Designing a minibinder against a Variovorax antitoxin domain

The binder covers a mostly helical patch on the Antitoxin Xre/MbcA/ParS-like toxin-binding domain-containing protein from Variovorax. Alanines, an isoleucine and a tryptophan share this surface with glutamines, a glutamate and several arginines.

Target sequence: MQADARQAVMSSGHWLGVAEVATLARCTQAEASAQTIQWERAGRIFAIETEQGHLFPDYGFDPDNGYRPRASLKRVLDVFCGSKTAWGMAYWFMSINSYLGGRRPQDVLLADPDRVVLAARDEIQGVLHG

Starting binder, 85 residues: DREVIEDIIDLLFDRLYDAFDDHGENSKEAKEARKEFEKLVKKYSKEEKGSKRLQKMLNKLQEILKKEMTMSAVIKMMVIVLEFA

In silico complex, binder last:
Amino acid sequence: MQADARQAVMSSGHWLGVAEVATLARCTQAEASAQTIQWERAGRIFAIETEQGHLFPDYGFDPDNGYRPRASLKRVLDVFCGSKTAWGMAYWFMSINSYLGGRRPQDVLLADPDRVVLAARDEIQGVLHG
Amino acid sequence: DREVIEDIIDLLFDRLYDAFDDHGENSKEAKEARKEFEKLVKKYSKEEKGSKRLQKMLNKLQEILKKEMTMSAVIKMMVIVLEFA
């Protein structure tokens, strides 16, 4: 039920703690912690709270830009604008989406971020209507 | 100490870091944000407001601000502030 959905999210992709972000971004854990705090405050990335801790989605980072958040992720998060919980967003990102031709938003975000933004707008209309 | 820390976080995290990250360390925005942050730290250090622990943190920030301001230096100051809080 609820546990099955959360387990699906956790198994659907890579989820990173601050220590892993620090390794990938080639900085100290303290530096990664400070930056991720500000990135969350600025709405540039989100995290889920789990038994393993505070985890960020790997698809939200840009390995070609020092493992900083992708600008495209912020565009999608701005559409949701607090209408979804962190887990709700994670579930949406891992779910097959007809607006994306049966692909998952997390798999499309790099190649076609404009389409992911449109899919998010369509999702918001559905949530509001029911 | 709370009012001082909140002012510092607002300028350091929400202005200075974002200016560096969005516009680059050599940008007009980054230089302006640095000047405002330097003013704030100097003001609170000169007023000797708050605890000895707070004044020690302000001294650490001032030492970093005396040097060439890089993104690494900004992040180091953010770490110092978080360790205090």

Every structure and binding change here comes from a computer prediction, and none is measured. Mutations are always in the binder, and each round starts from, and is compared with, the best design so far.

The binder's I75, in helix 4, rests against target E31 and Q35. Does I75K make the binder less sticky? Yes, it is predicted to be far less sticky. The model finds no reliable placement, perhaps because a charged lysine cannot replace isoleucine's nonpolar packing, even beside a glutamate.

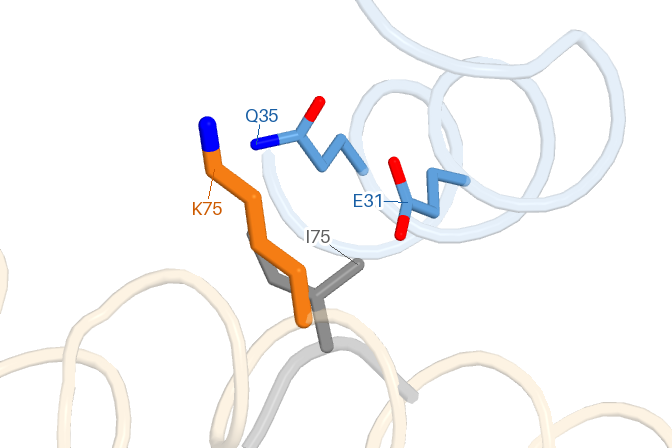
I75K, with the old side chain gray, the new one orange, and target E31 and Q35 blue. Here and below, any dashes link polar atoms that lie close in one sampled model; the description keeps to bonds found in a majority of the models.

In helix 1, D10 grazes target R41, while D14 forms a salt bridge with it and a hydrogen bond to target Q38. Is binding up, down or flat after D10Q with D14Q? Far down, in the prediction. No convincing complex emerges. Losing negative charge beside the arginine is a likely cause, though neither mutation is tested alone.

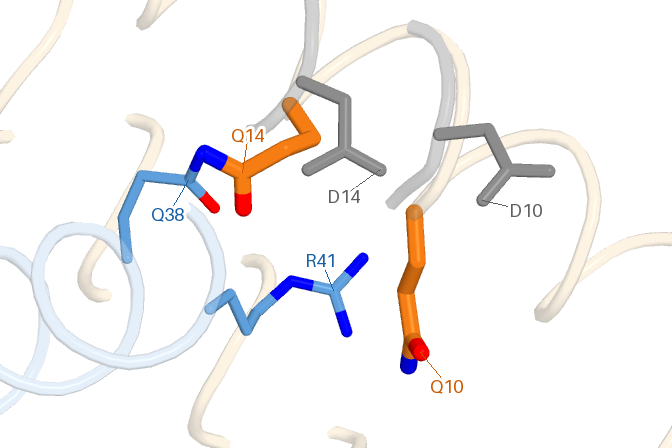
D10Q and D14Q laid onto the earlier pose, with target Q38 and R41.

I75N puts a small amide where isoleucine meets target E31 and Q35. What happens to complex formation? It is predicted to be strongly disfavoured. The binder's position again becomes uncertain, suggesting that this site needs nonpolar bulk and that avoiding charge is not enough.

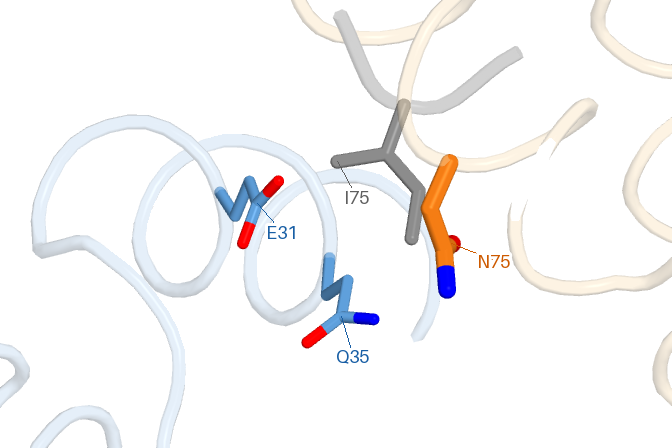
I75N beside target E31 and Q35.

S51 lies in a binder loop and makes no lasting contact with the target. Would S51N help or hurt? It is predicted to help, and is carried forward. N51 also stays off the target, but binder D10 gains a salt bridge to R41, F13 packing against I37, and M78 packing against Q38, while D14 loses its hydrogen bond to Q38. The contacts do not explain how the loop brings this about.

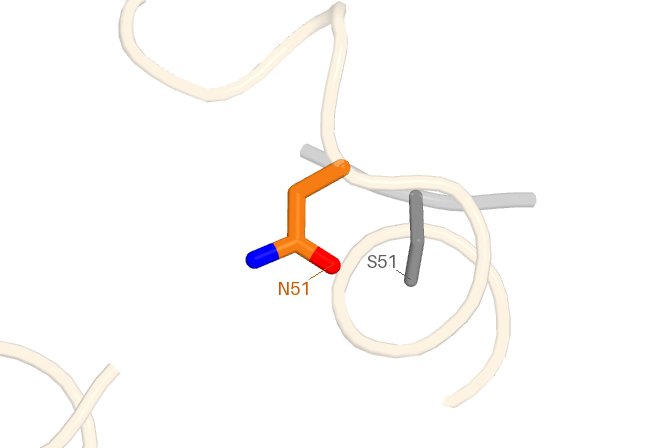
S51N, with no target residue near enough to draw.

M71, in helix 4, also lacks a steady partner. Does M71F reduce binding? No, predicted binding increases, and F71 joins N51 in the best design so far. The ring brushes target Q35 and R68, so it may provide a little cover at the edge of the interface.

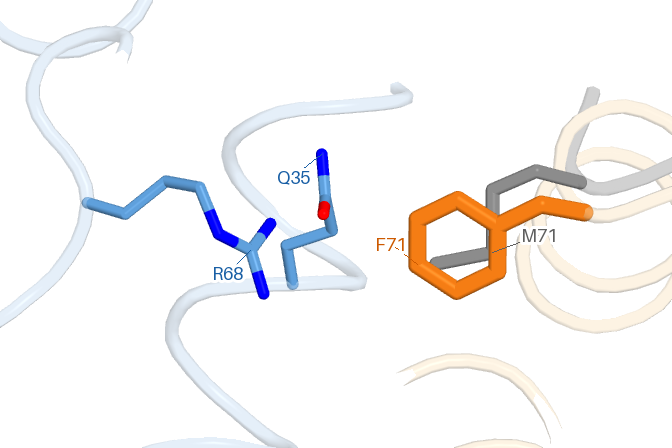
M71F near target Q35 and R68.

F71I removes that ring and its light touch on target Q35 and R68. Does this affect binding? It seems to: modelled binding weakens greatly. I71 has no steady target contact. Binder F13 loses its packing against R41 and M78 against Q38, although D14 regains its hydrogen bond. A shorter, branched side chain probably lacks the ring's reach.

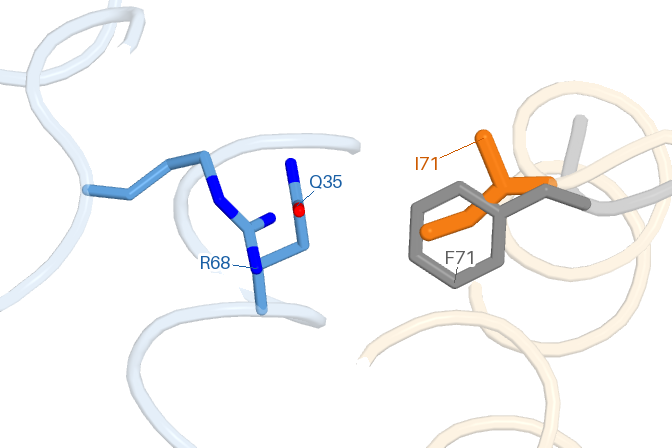
F71I with target Q35 and R68.

V79, in helix 4, sits against target A30 and E31. Is the V79A binder less sticky? Yes, less sticky according to the model. Alanine only skims target A30 and A34, and probably leaves space that valine fills.

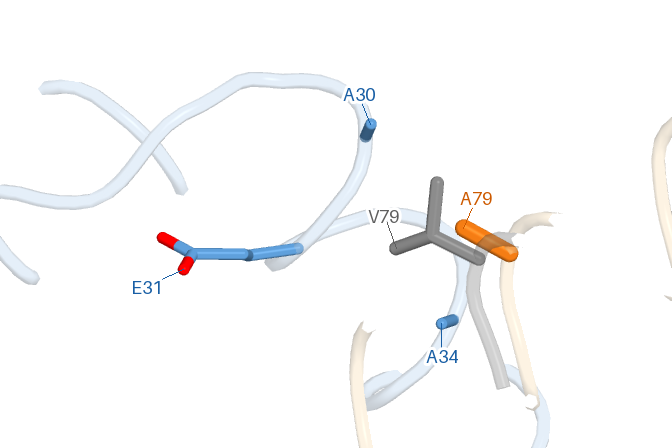
V79A with target A30, E31 and A34.

Y17, in helix 1, hydrogen-bonds to target Q35 and W39 and lies against Q35 and Q38. Up, down or flat after Y17D? Predicted binding is sharply down. The binder has no dependable placement, plausibly because aspartate offers neither the ring's broad face nor the reach of its hydroxyl.

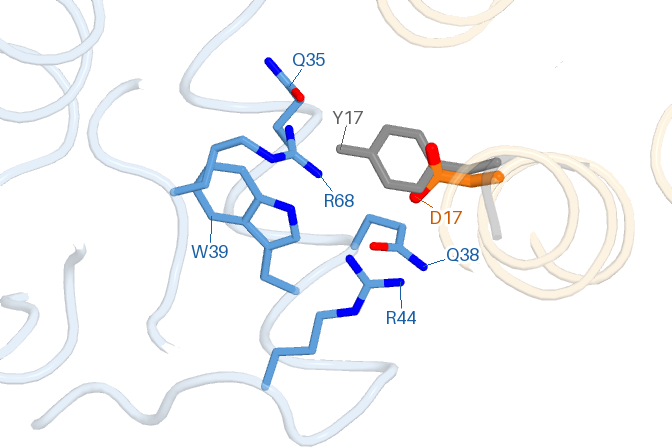
Y17D laid onto the earlier pose, with target Q35, Q38, W39, R44 and R68.

K42, in helix 2, has no regular contact with the target. What does the charge reversal K42E do to complex formation? It is predicted to leave it about the same, and K42 stays. Glutamate finds no partner either, which probably explains the indifference.

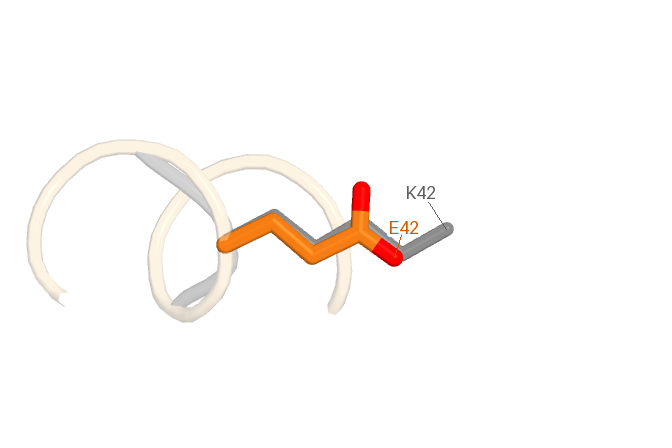
K42E, with no target residue close enough to show.

Binder D10 now pairs with target R41, and V79 rests on target A30 and E31. Would D10E with V79T help or hurt? The pair is predicted to hurt badly. No trustworthy arrangement is found. A longer acid might misalign the salt bridge, or threonine's hydroxyl might spoil nonpolar packing, but their effects cannot be separated.

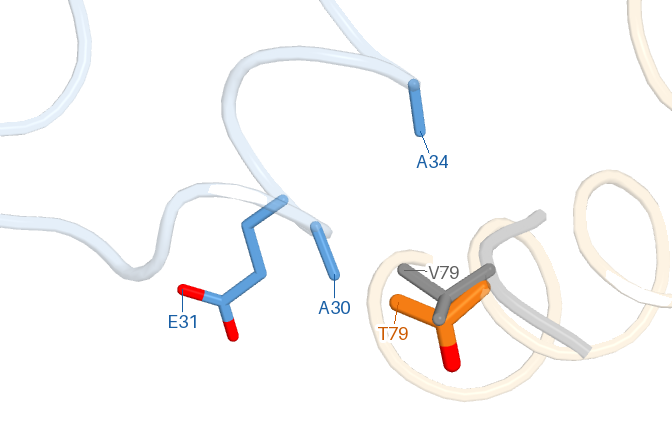
V79T laid onto the earlier pose, with target A30, E31 and A34.

In helix 1, D10 makes a salt bridge to target R41, as D21 does to target R44 and R68. Does D10Q with D21Y reduce binding? Yes, computed binding falls. Q10 hardly reaches R41, while Y21 lies against target W39, R44 and R68 and hydrogen-bonds to the backbone of P69. Binder F71 and M78 gain packing, but F13 loses its hold on target I37 and Q38. The new contacts apparently do not repay those lost.

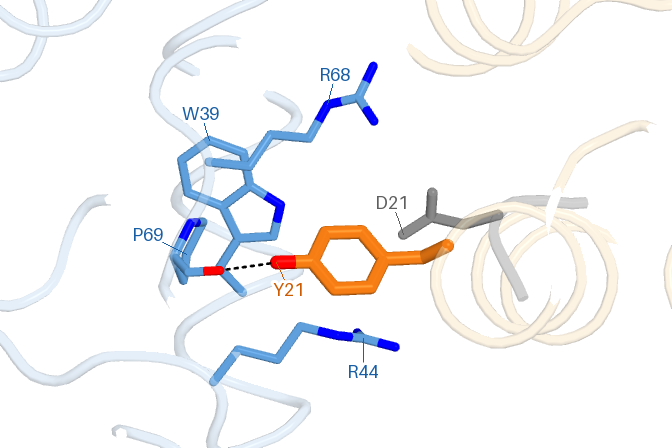
D21Y with target W39, R44, R68 and P69.

F13, in helix 1, nestles against target I37, Q38 and R41, and its backbone hydrogen-bonds to Q38. F71 brushes target Q35 and R68. Does F13L with F71L affect binding? It seems to: predicted binding is much weaker. L13 has no steady target contact, L71 just grazes R68, and the D10 salt bridge disappears, though binder L82 picks up target S33. Losing either ring could be responsible.

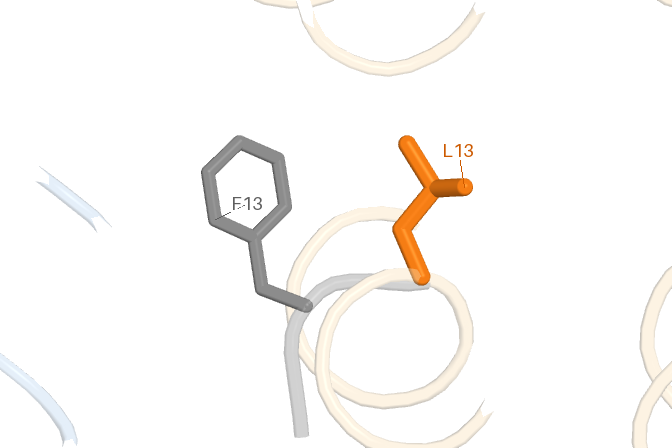
F13L, with the old binder laid onto the new pose and no target residue near enough to draw.

F13W enlarges the ring that meets target I37, Q38 and R41. Does the binder become less sticky? No, it is predicted to be about equally sticky, so F13 stays. Tryptophan keeps these contacts and adds packing on target A34 and a hydrogen bond to its backbone, while binder L82 reaches S33. The site appears to accept either ring, and extra contacts need not mean a gain.

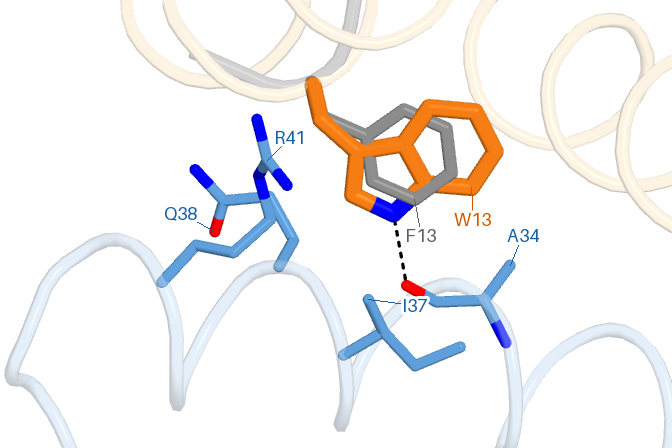
F13W with target A34, I37, Q38 and R41.

I75T replaces the isoleucine lying on target E31 and Q35. Is binding up, down or flat? Far down, the model predicts. Threonine keeps contact with Q35 but loses E31. It branches like isoleucine, so its smaller size and polarity are the likely problems.

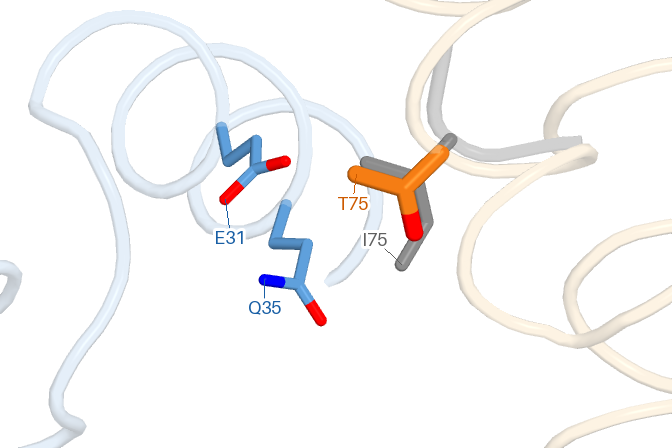
I75T beside target E31 and Q35.

F71 lightly touches target Q35 and R68, and I75 leans on target E31 and Q35. How does complex formation fare with F71L and I75N together? It is predicted to be heavily disfavoured. L71 loses steady contact, while N75 still meets both partners. I75N was already damaging alone in the starting design, so touching the same residues may not suffice with a polar side chain. The share due to F71L is unknown.

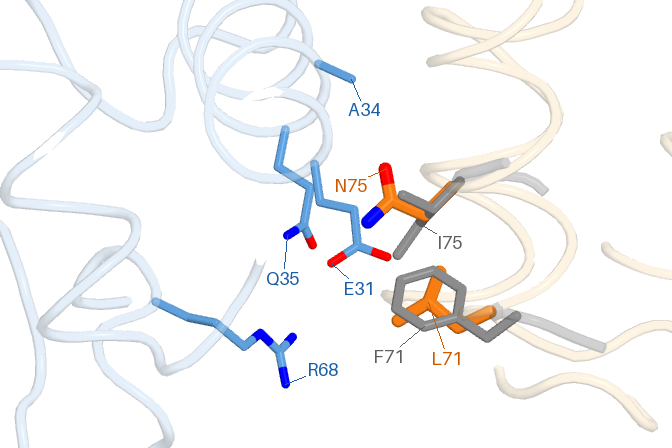
I75N and F71L with target E31, A34, Q35 and R68.

E25 sits in a binder loop without a steady target partner, and L82, in helix 4, rests on target A34 and I37. Would E25D with L82V help or hurt? They are predicted to help, and both are kept. D25 stays off the target, and V82 meets the same residues as leucine. Valine may fit more neatly, but the contacts neither explain the gain nor assign it to either mutation.

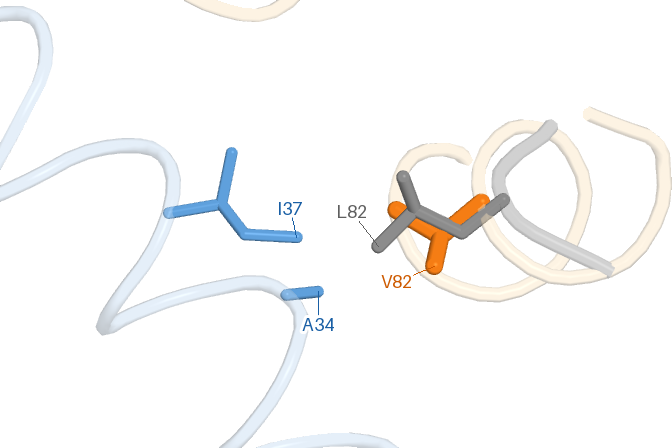
L82V with target A34 and I37.

The best design overall carries E25D, S51N, M71F and L82V. Its interface is confidently modelled, and it is predicted to bind far better than the starting design.

Final sequence: DREVIEDIIDLLFDRLYDAFDDHGDNSKEAKEARKEFEKLVKKYSKEEKGNKRLQKMLNKLQEILKKEMTFSAVIKMMVIVVEFA

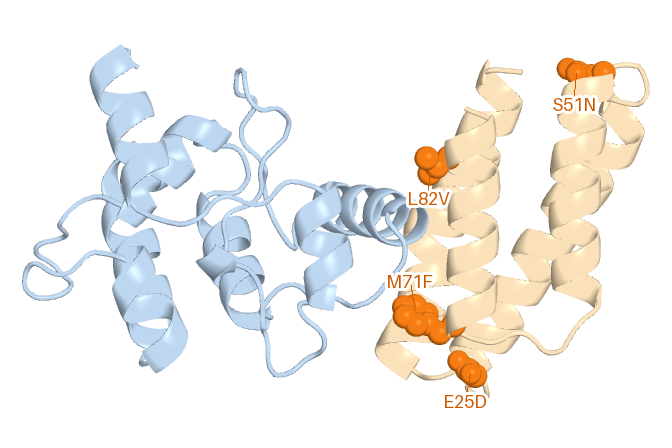
The whole final complex, with the target pale blue, the binder pale orange and the side chains changed from the start as orange spheres.

The predictions favour a binder whose helix 1 brings acids and aromatic rings to this target. Binder D10 and D14 pair with target R41, D21 pairs with R44 and R68, and D18 hydrogen-bonds to Q38. Position 13 suits phenylalanine or tryptophan against target I37, Q38 and R41. Position 17 suits tyrosine, which in the final design hydrogen-bonds to target Q35, W39 and R68.

On helix 4, they favour nonpolar side chains: I75 over target E31 and Q35, M78 over A34 and Q38, V79 over A30 and E31, and V82 over A34 and I37, with phenylalanine at position 71 on the rim. They argue against polar or charged residues at 75, shrinking 79, and giving up the rings at 17 or 71. Neutralising the acids that face the arginines, or removing the ring at 13, also looks unfavourable, though that evidence comes only from paired mutations.